# Mutating a minibinder against mycobacterial LpqH

The target was the lipoprotein LpqH from Mycobacterium.

Target sequence: MHHKLIAALGAATLAASGAAACSSHHATPAAQDTVRGSGIAVARTNDATVIVDGQQHKVDGQLACTTYETDNEVGIGIGTAPKDVLIAVTLGDKPTVKRVTLQSIIGDYNLFAVYPEHGDNTATATKNGKTYTITGKAWGVNNSGQELTVPFQVTVTCP

Starting binder: DALKELKKLEREIGWSRIYIDIAILEFLEEKGIDDLSQEELEEIFDKVHEYVEKYLEDNPDADDIDEVIRQAVEEVLNA

Computed backbone of the complex, before any changes:
């Protein structure tokens, strides 16, 4: 799993430059609504539901769902820094969670699920159409230096 | 220790693809650019990611990724 931008983007950027020069979109399959293999789906507001430690939190701002086919990854960003939710899952109708970062949702500190692995900070994802539900536990260190792991759930519909 | 690991993780958040994408959208909105086609957004994302990669290769200790992303967006828009 290659999350560091320096190593992954160096090699990927050279390949992406070649792909960008081609500038082609995938053909739309004729059978049913299709998930496009690559793309950026954005909205200026979001209707996501973010529950952390048993309480719903309003995360105002934009929504971005970006597909990175070469990395087998859909990135989902909810909100505007510094208060946002960042999610990476695998492509397809049965996604697995690669990482979740909850930035400043329940205080001026961050919580992490799946990556980095720390105790039981795991998460699962389901996808129904364009709606993802991510459920798990997120780990972090609060402003007092105390470690915590709390349950969370995010429901979000990509545009 | 745990504090040093957390600071490394926080830098890695700023280097993630989705964080950069969100930041690009914020800076475009800040500049009043809000009517881009899908192809235009993809081109900007690709060029900004390339810029940030080169910057981080040259500056592996960079701490303020938001300023790097802002600089990248401005360079791409002025190109």

All structures and binding changes here came from a computational model judging predicted interfaces, and none was measured.

## I22E

Binder I22, in helix 2, lay against target G77 and made a backbone hydrogen bond to target Q62. With glutamate there, predicted binding was sharply reduced. The mutant could not be placed reliably on the target, possibly because burying a carboxylate costs it its water without supplying a countercharge.

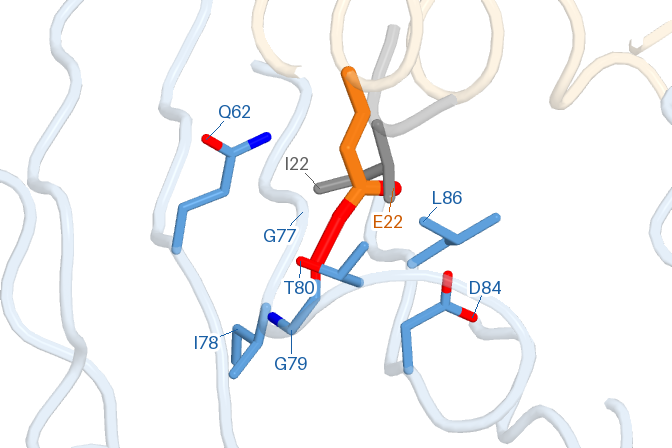
I22E near target Q62, G77 and L86, with the old side chain gray, the new one orange and target residues blue. The close-ups each come from a single predicted structure, whose polar contacts are dashed; the description keeps to bonds found in a majority of the models.

## Y19Q

Y19, also in binder helix 2, rested on target L86. The calculation disfavored glutamine. Q19 still reached L86 in a shifted pose, but a polar amide probably covers a leucine less well than an aromatic ring does.

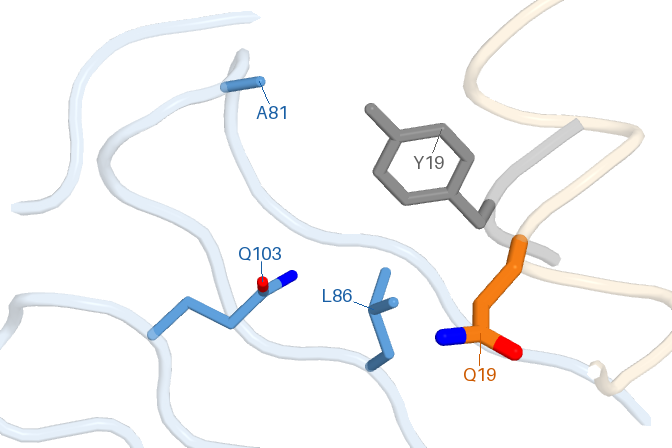
Y19Q with target A81, L86 and Q103.

## E42F

In helix 3, binder E42 leaned on target I40. The modelled interface deteriorated with phenylalanine. The ring kept I40 and added the target's loop residues S38 and G39, while the binder moved. Accommodating the bulk may have cost more than the extra contact returned.

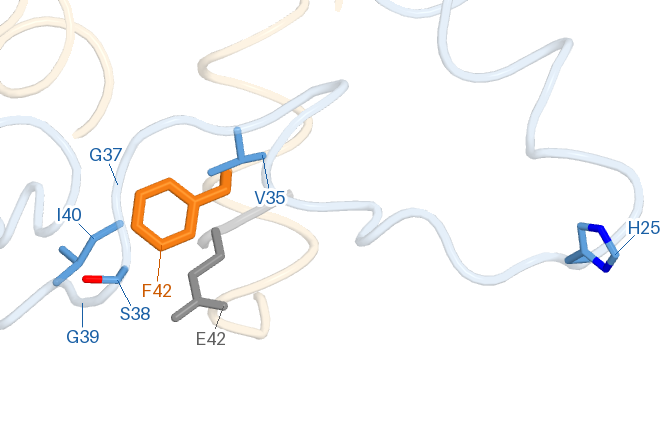
E42F beside target S38, G39 and I40.

## E53V

Binder E53, further along helix 3, had no consistent partner on the target. Valine was predicted to diminish binding. It found no partner either, and binder I18 lost target I76 and G77 as the pose changed. Valine's low helix propensity could have disturbed the scaffold.

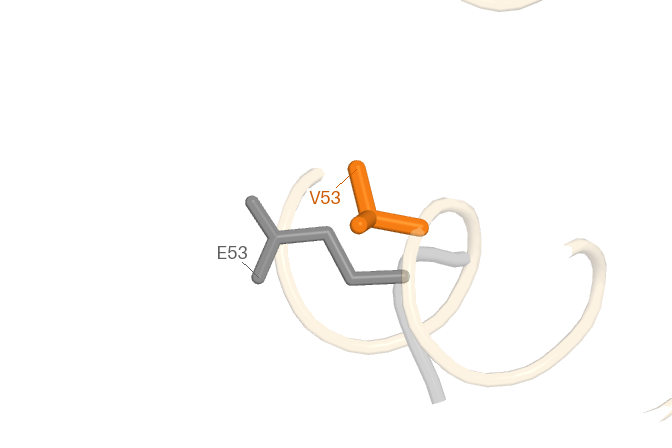
E53V with the old binder overlaid on the new pose and no target residue close enough to draw.

## I20E

I20 sat in binder helix 2 without steadily touching the target. Glutamate was predicted to be harmful, and no reliable bound arrangement emerged. Target contacts do not explain this, though the isoleucine may have supported the binder's own fold.

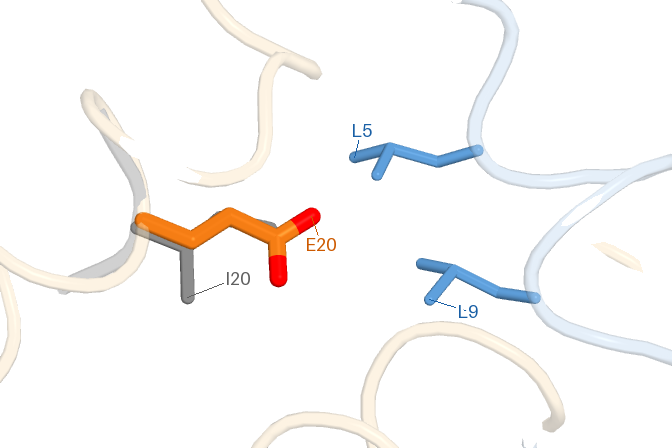
I20E overlaid on the parent's pose, with target L5 and L9.

## I22N

This mutant put asparagine in place of binder I22, the helix 2 residue contacting target G77 and Q62. Predicted binding was essentially unchanged, and the parent was kept. N22 only grazed target Q62, A64, G77 and L86. Binder I18 traded target I76 and G77 for A88, and binder E29 reached target R44. The site apparently tolerated a neutral polar group far more readily than a negative charge.

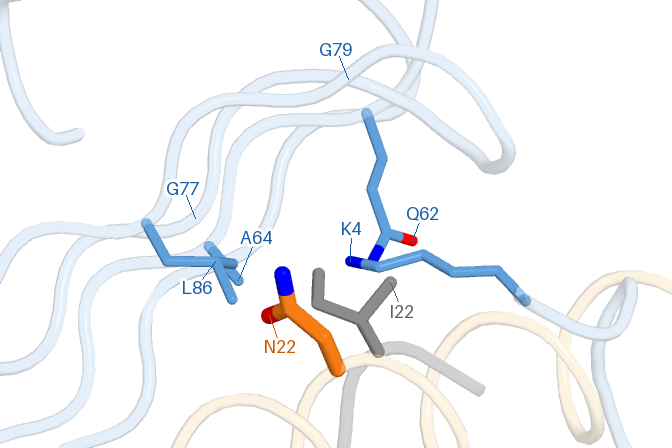
N22 replacing I22 among target Q62, A64, G77 and L86.

## E43D

Binder E43, in helix 3, made no lasting contact with the target. Shortening it to aspartate improved predicted binding, and this mutant became the parent. D43 had no steady target contact either. The pose shifted, but the contacts offer no explanation for the gain.

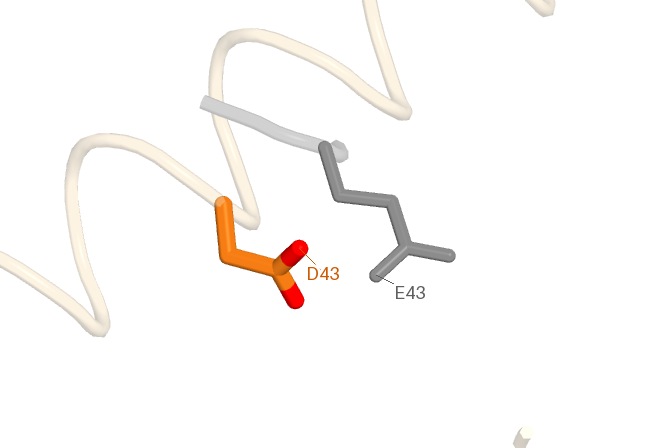
E43D, with no target residue near enough to be shown.

## E29T

E29, in binder helix 2, only brushed target Q62. Threonine reduced predicted binding. T29 lightly touched target R44 and Q62, while binder D21 lost its hydrogen bond to target T66 and binder L25 came off Q62. A short, beta-branched residue may have altered how this helix lay on the target.

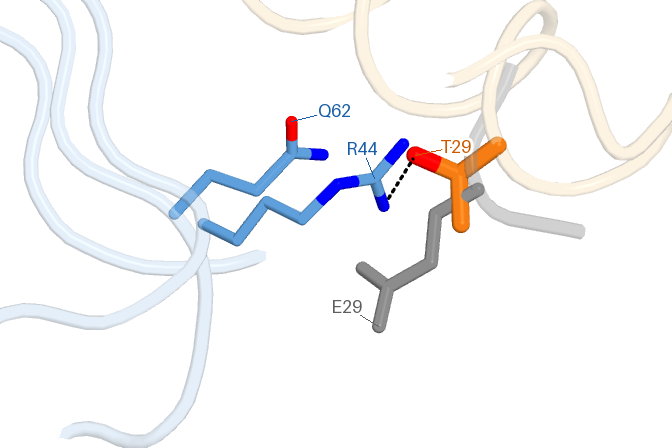
E29T with target R44 and Q62.

## H49V

Binder H49, in helix 3, made only glancing contact with target Y68. The calculation strongly disfavored valine. V49 had no steady target partner, and in the altered pose binder Y19 left target L86, although binder L3 gained target N143. The histidine may have helped position the helices, a larger role than its light contact suggested.

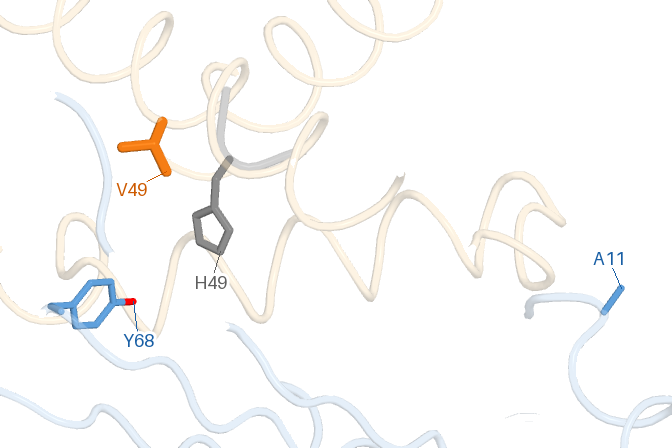
H49V near target A11 and Y68.

## R17E

In helix 2, binder R17 lay against target Y68 and formed a salt bridge with target D71. Reversing the charge was predicted to diminish binding. E17 kept Y68 and found a salt bridge with target R36, but it also sat close to the negative D71. That repulsion plausibly offset the new pairing.

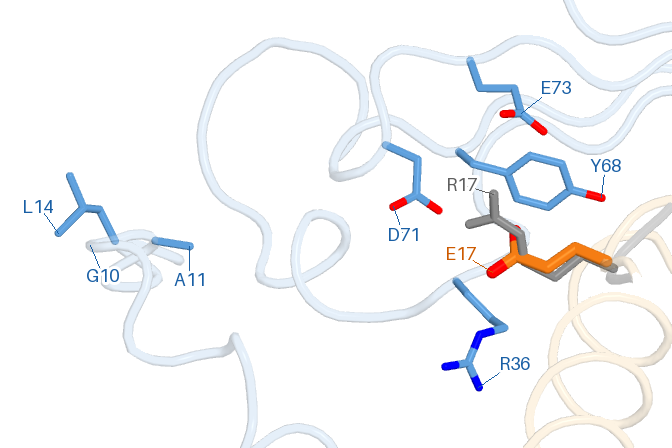
R17E with target R36, Y68, D71 and E73.

## S16Y

S16, in the binder loop leading into helix 2, had no regular contact with the target. With tyrosine the modelled interface improved, so S16Y/E43D became the parent. Y16 settled against target R99, and helix 1 gained contacts too: binder A2 met target V141, binder L3 met target N143, and binder E10 hydrogen-bonded to target N110. Aromatic rings pair well with arginine, and this one may also have helped seat the first helix.

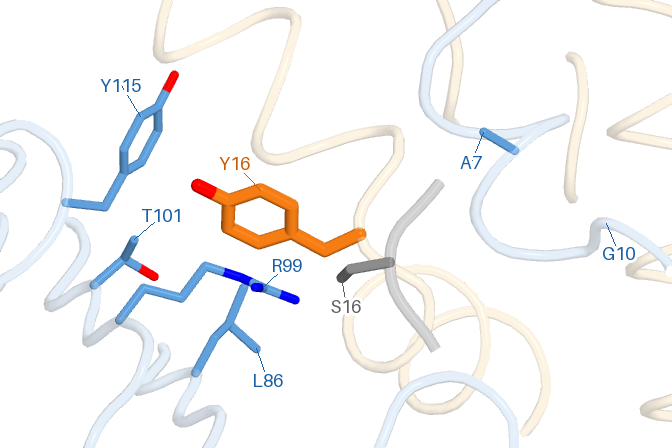
S16Y near target L86, R99, T101 and Y115.

## Y19E

Binder Y19, the helix 2 ring covering target L86, was changed to glutamate. Predicted binding fell steeply, and the model found no dependable pose. Together with Y19Q, this suggested that L86 needs a hydrophobic partner and tolerates a charge even less than an amide.

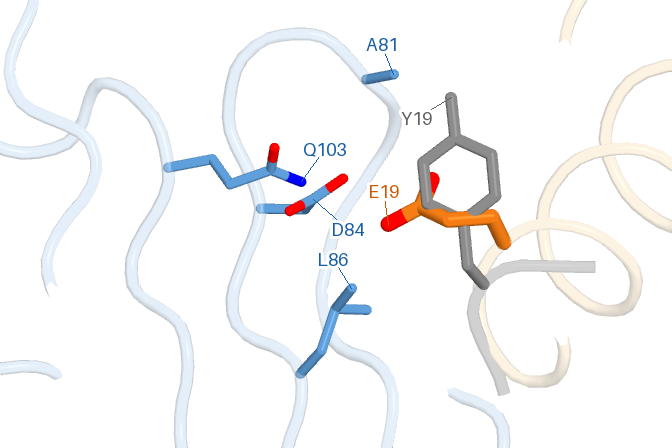
Y19E overlaid on the parent's pose, with target A81, D84, L86 and Q103.

## R17M

Methionine replaced binder R17, which contacted target Y68 and paired with target D71. The modelled interface deteriorated badly. M17 touched both and made a backbone hydrogen bond to Y68, but could not form the salt bridge. Helix 1 also rearranged: binder L9 swapped target P116 for Y115, binder L6 gained target F112, and binder E12 lost its hydrogen bond to Y115. Losing the positive charge probably mattered, but charge alone cannot explain a larger drop than glutamate caused in an earlier parent.

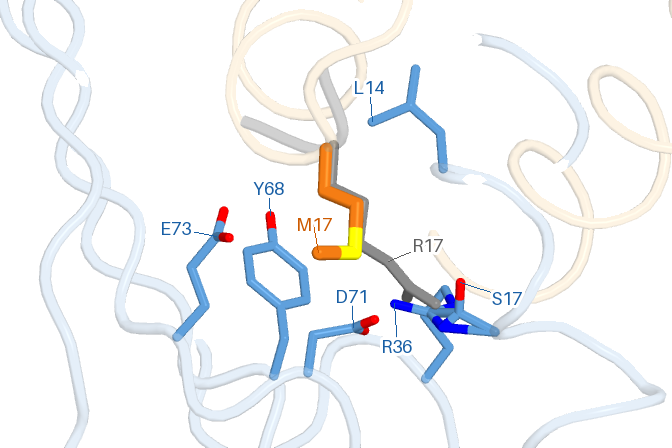
R17M near target R36, Y68 and D71, with the old binder overlaid on the new pose.

## E10Q

Binder E10, in helix 1, hydrogen-bonded to target N110. Glutamine was predicted to be harmless but offered no gain, and it was not kept. Q10 lay against target L5 instead, which binder I13 also reached, while binder L3 and L6 picked up target S144 and F112, respectively. These contacts may have made up for the lost hydrogen bond.

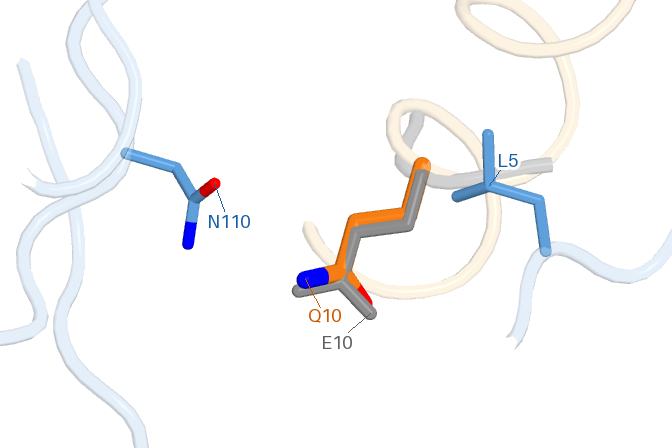
E10Q with target L5 and N110, the old binder overlaid on the new pose.

## I22L

In the current parent, binder I22 sat against target A64 and G77. Leucine was predicted to boost binding, making S16Y/I22L/E43D the parent. L22 stayed on G77 and added no contacts, so the reason is uncertain. Leucine suits a helix better than isoleucine, and its shape may better fit the surface over a glycine.

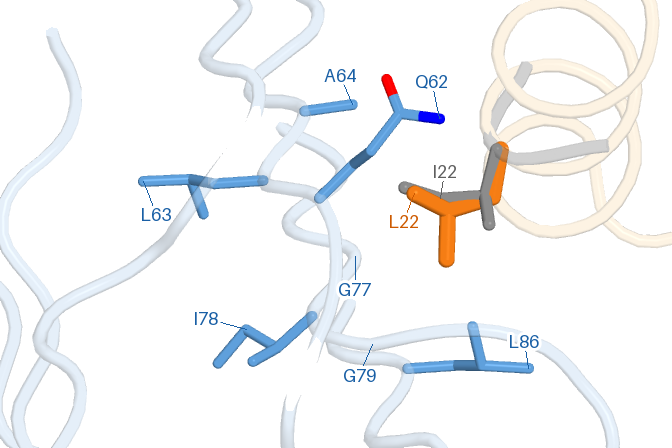
I22L among target Q62, A64, G77 and L86.

## A23Q

The neighbouring binder residue, A23, had no persistent target contact. Glutamine left predicted binding about the same, and alanine stayed. Q23 just reached target A81, while in the shifted pose binder A2 lost target E147 and binder E5 lost target H118. The position seemed too peripheral for the longer side chain to add much.

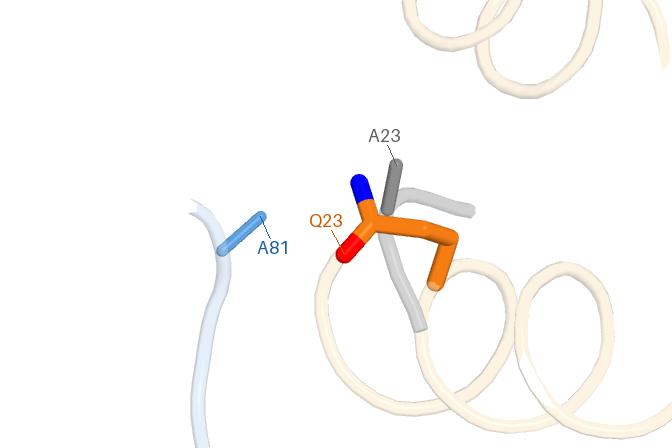
A23Q beside target A81.

## R17K

Binder R17 still rested on target Y68 in this parent, though without a steady salt bridge. The calculation was indifferent to lysine, and arginine was retained. K17 contacted Y68, made a backbone hydrogen bond to it and paired with target D71. Set beside glutamate and methionine, this suggested a preference for a long, positive side chain.

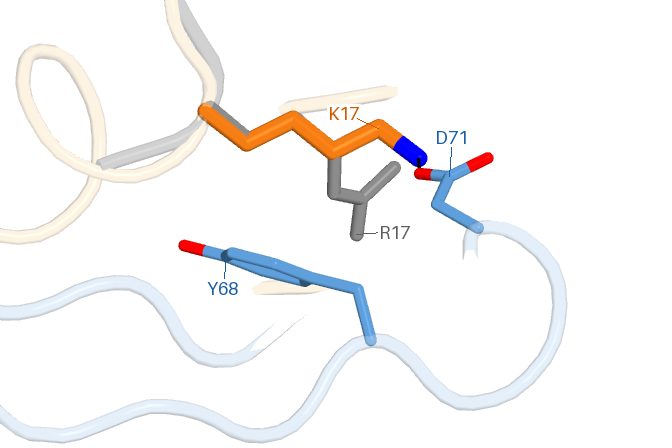
R17K with target Y68 and D71, the old binder overlaid on the new pose.

## L9Y

In helix 1, binder L9 nestled among target F112, Y115 and P116. Tyrosine was predicted to be very harmful. Y9 held only P116, binder E5 lost target H118, and binder I13 lost target T101. New contacts elsewhere, including a salt bridge from binder R17 to target E73, did not compensate. The ring was probably too bulky for the space leucine filled.

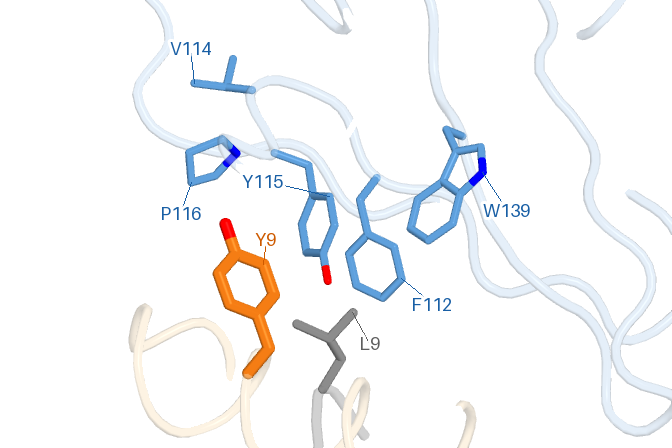
L9Y with target F112, Y115, P116 and W139.

## L9R

The same binder leucine, with its contacts to target F112, Y115 and P116, was changed to arginine. Predicted binding was greatly reduced. R9 kept F112 and Y115 but not P116. Binder E5 and E12 lost their hydrogen bonds to target H118 and Y115, and binder L3 left target N143. A long, charged side chain likely suited this hydrophobic patch poorly.

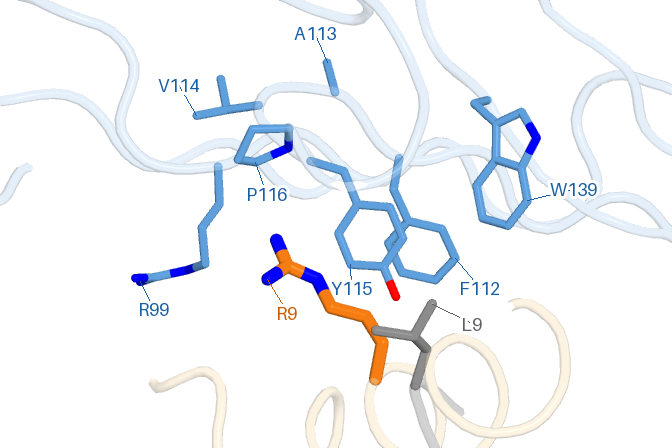
L9R with target R99, F112, Y115 and P116.

## The final design: S16Y/I22L/E43D

The best design carried S16Y/I22L/E43D. Its predicted binding was greatly improved over the start, and its interface was modelled with confidence.

Final binder: DALKELKKLEREIGWYRIYIDLAILEFLEEKGIDDLSQEELEDIFDKVHEYVEKYLEDNPDADDIDEVIRQAVEEVLNA

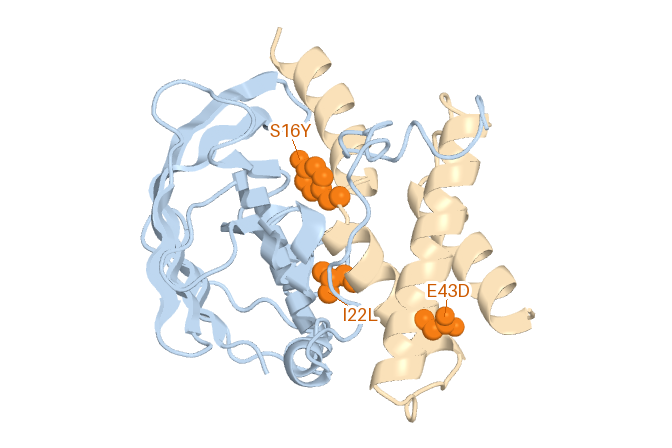
The final complex, with the target pale blue, the binder pale orange and the S16Y/I22L/E43D side chains as orange spheres.

## What LpqH wants from a binder

The predictions favored hydrophobic contact at two patches. In the first, binder L9 and I13 covered target F112 and its neighbours, with leucine much preferred to tyrosine or arginine at position 9. In the second, binder I18, Y19 and L22 covered the strands around target G77 and L86, with tyrosine favored at 19 and leucine at 22. Binder I13 and I18 were never mutated, so their roles rest on modelled contacts alone, as do those of binder D21, hydrogen-bonded to target T66 and Y68, and binder F45, on target I40.

Around these patches, the calculation favored a tyrosine at binder position 16 against target R99, and arginine or lysine at 17 near target Y68 and D71. It also preferred aspartate at binder position 43, for no evident reason, and tolerated glutamine at 10 and 23.

The predictions argued against negative charge at binder positions 17, 19, 20 and 22, methionine at 17, glutamine at 19 and phenylalanine at 42. They also disfavored the beta-branched replacements at helical positions 29, 49 and 53, even though the original residues had little or no target contact when they were changed.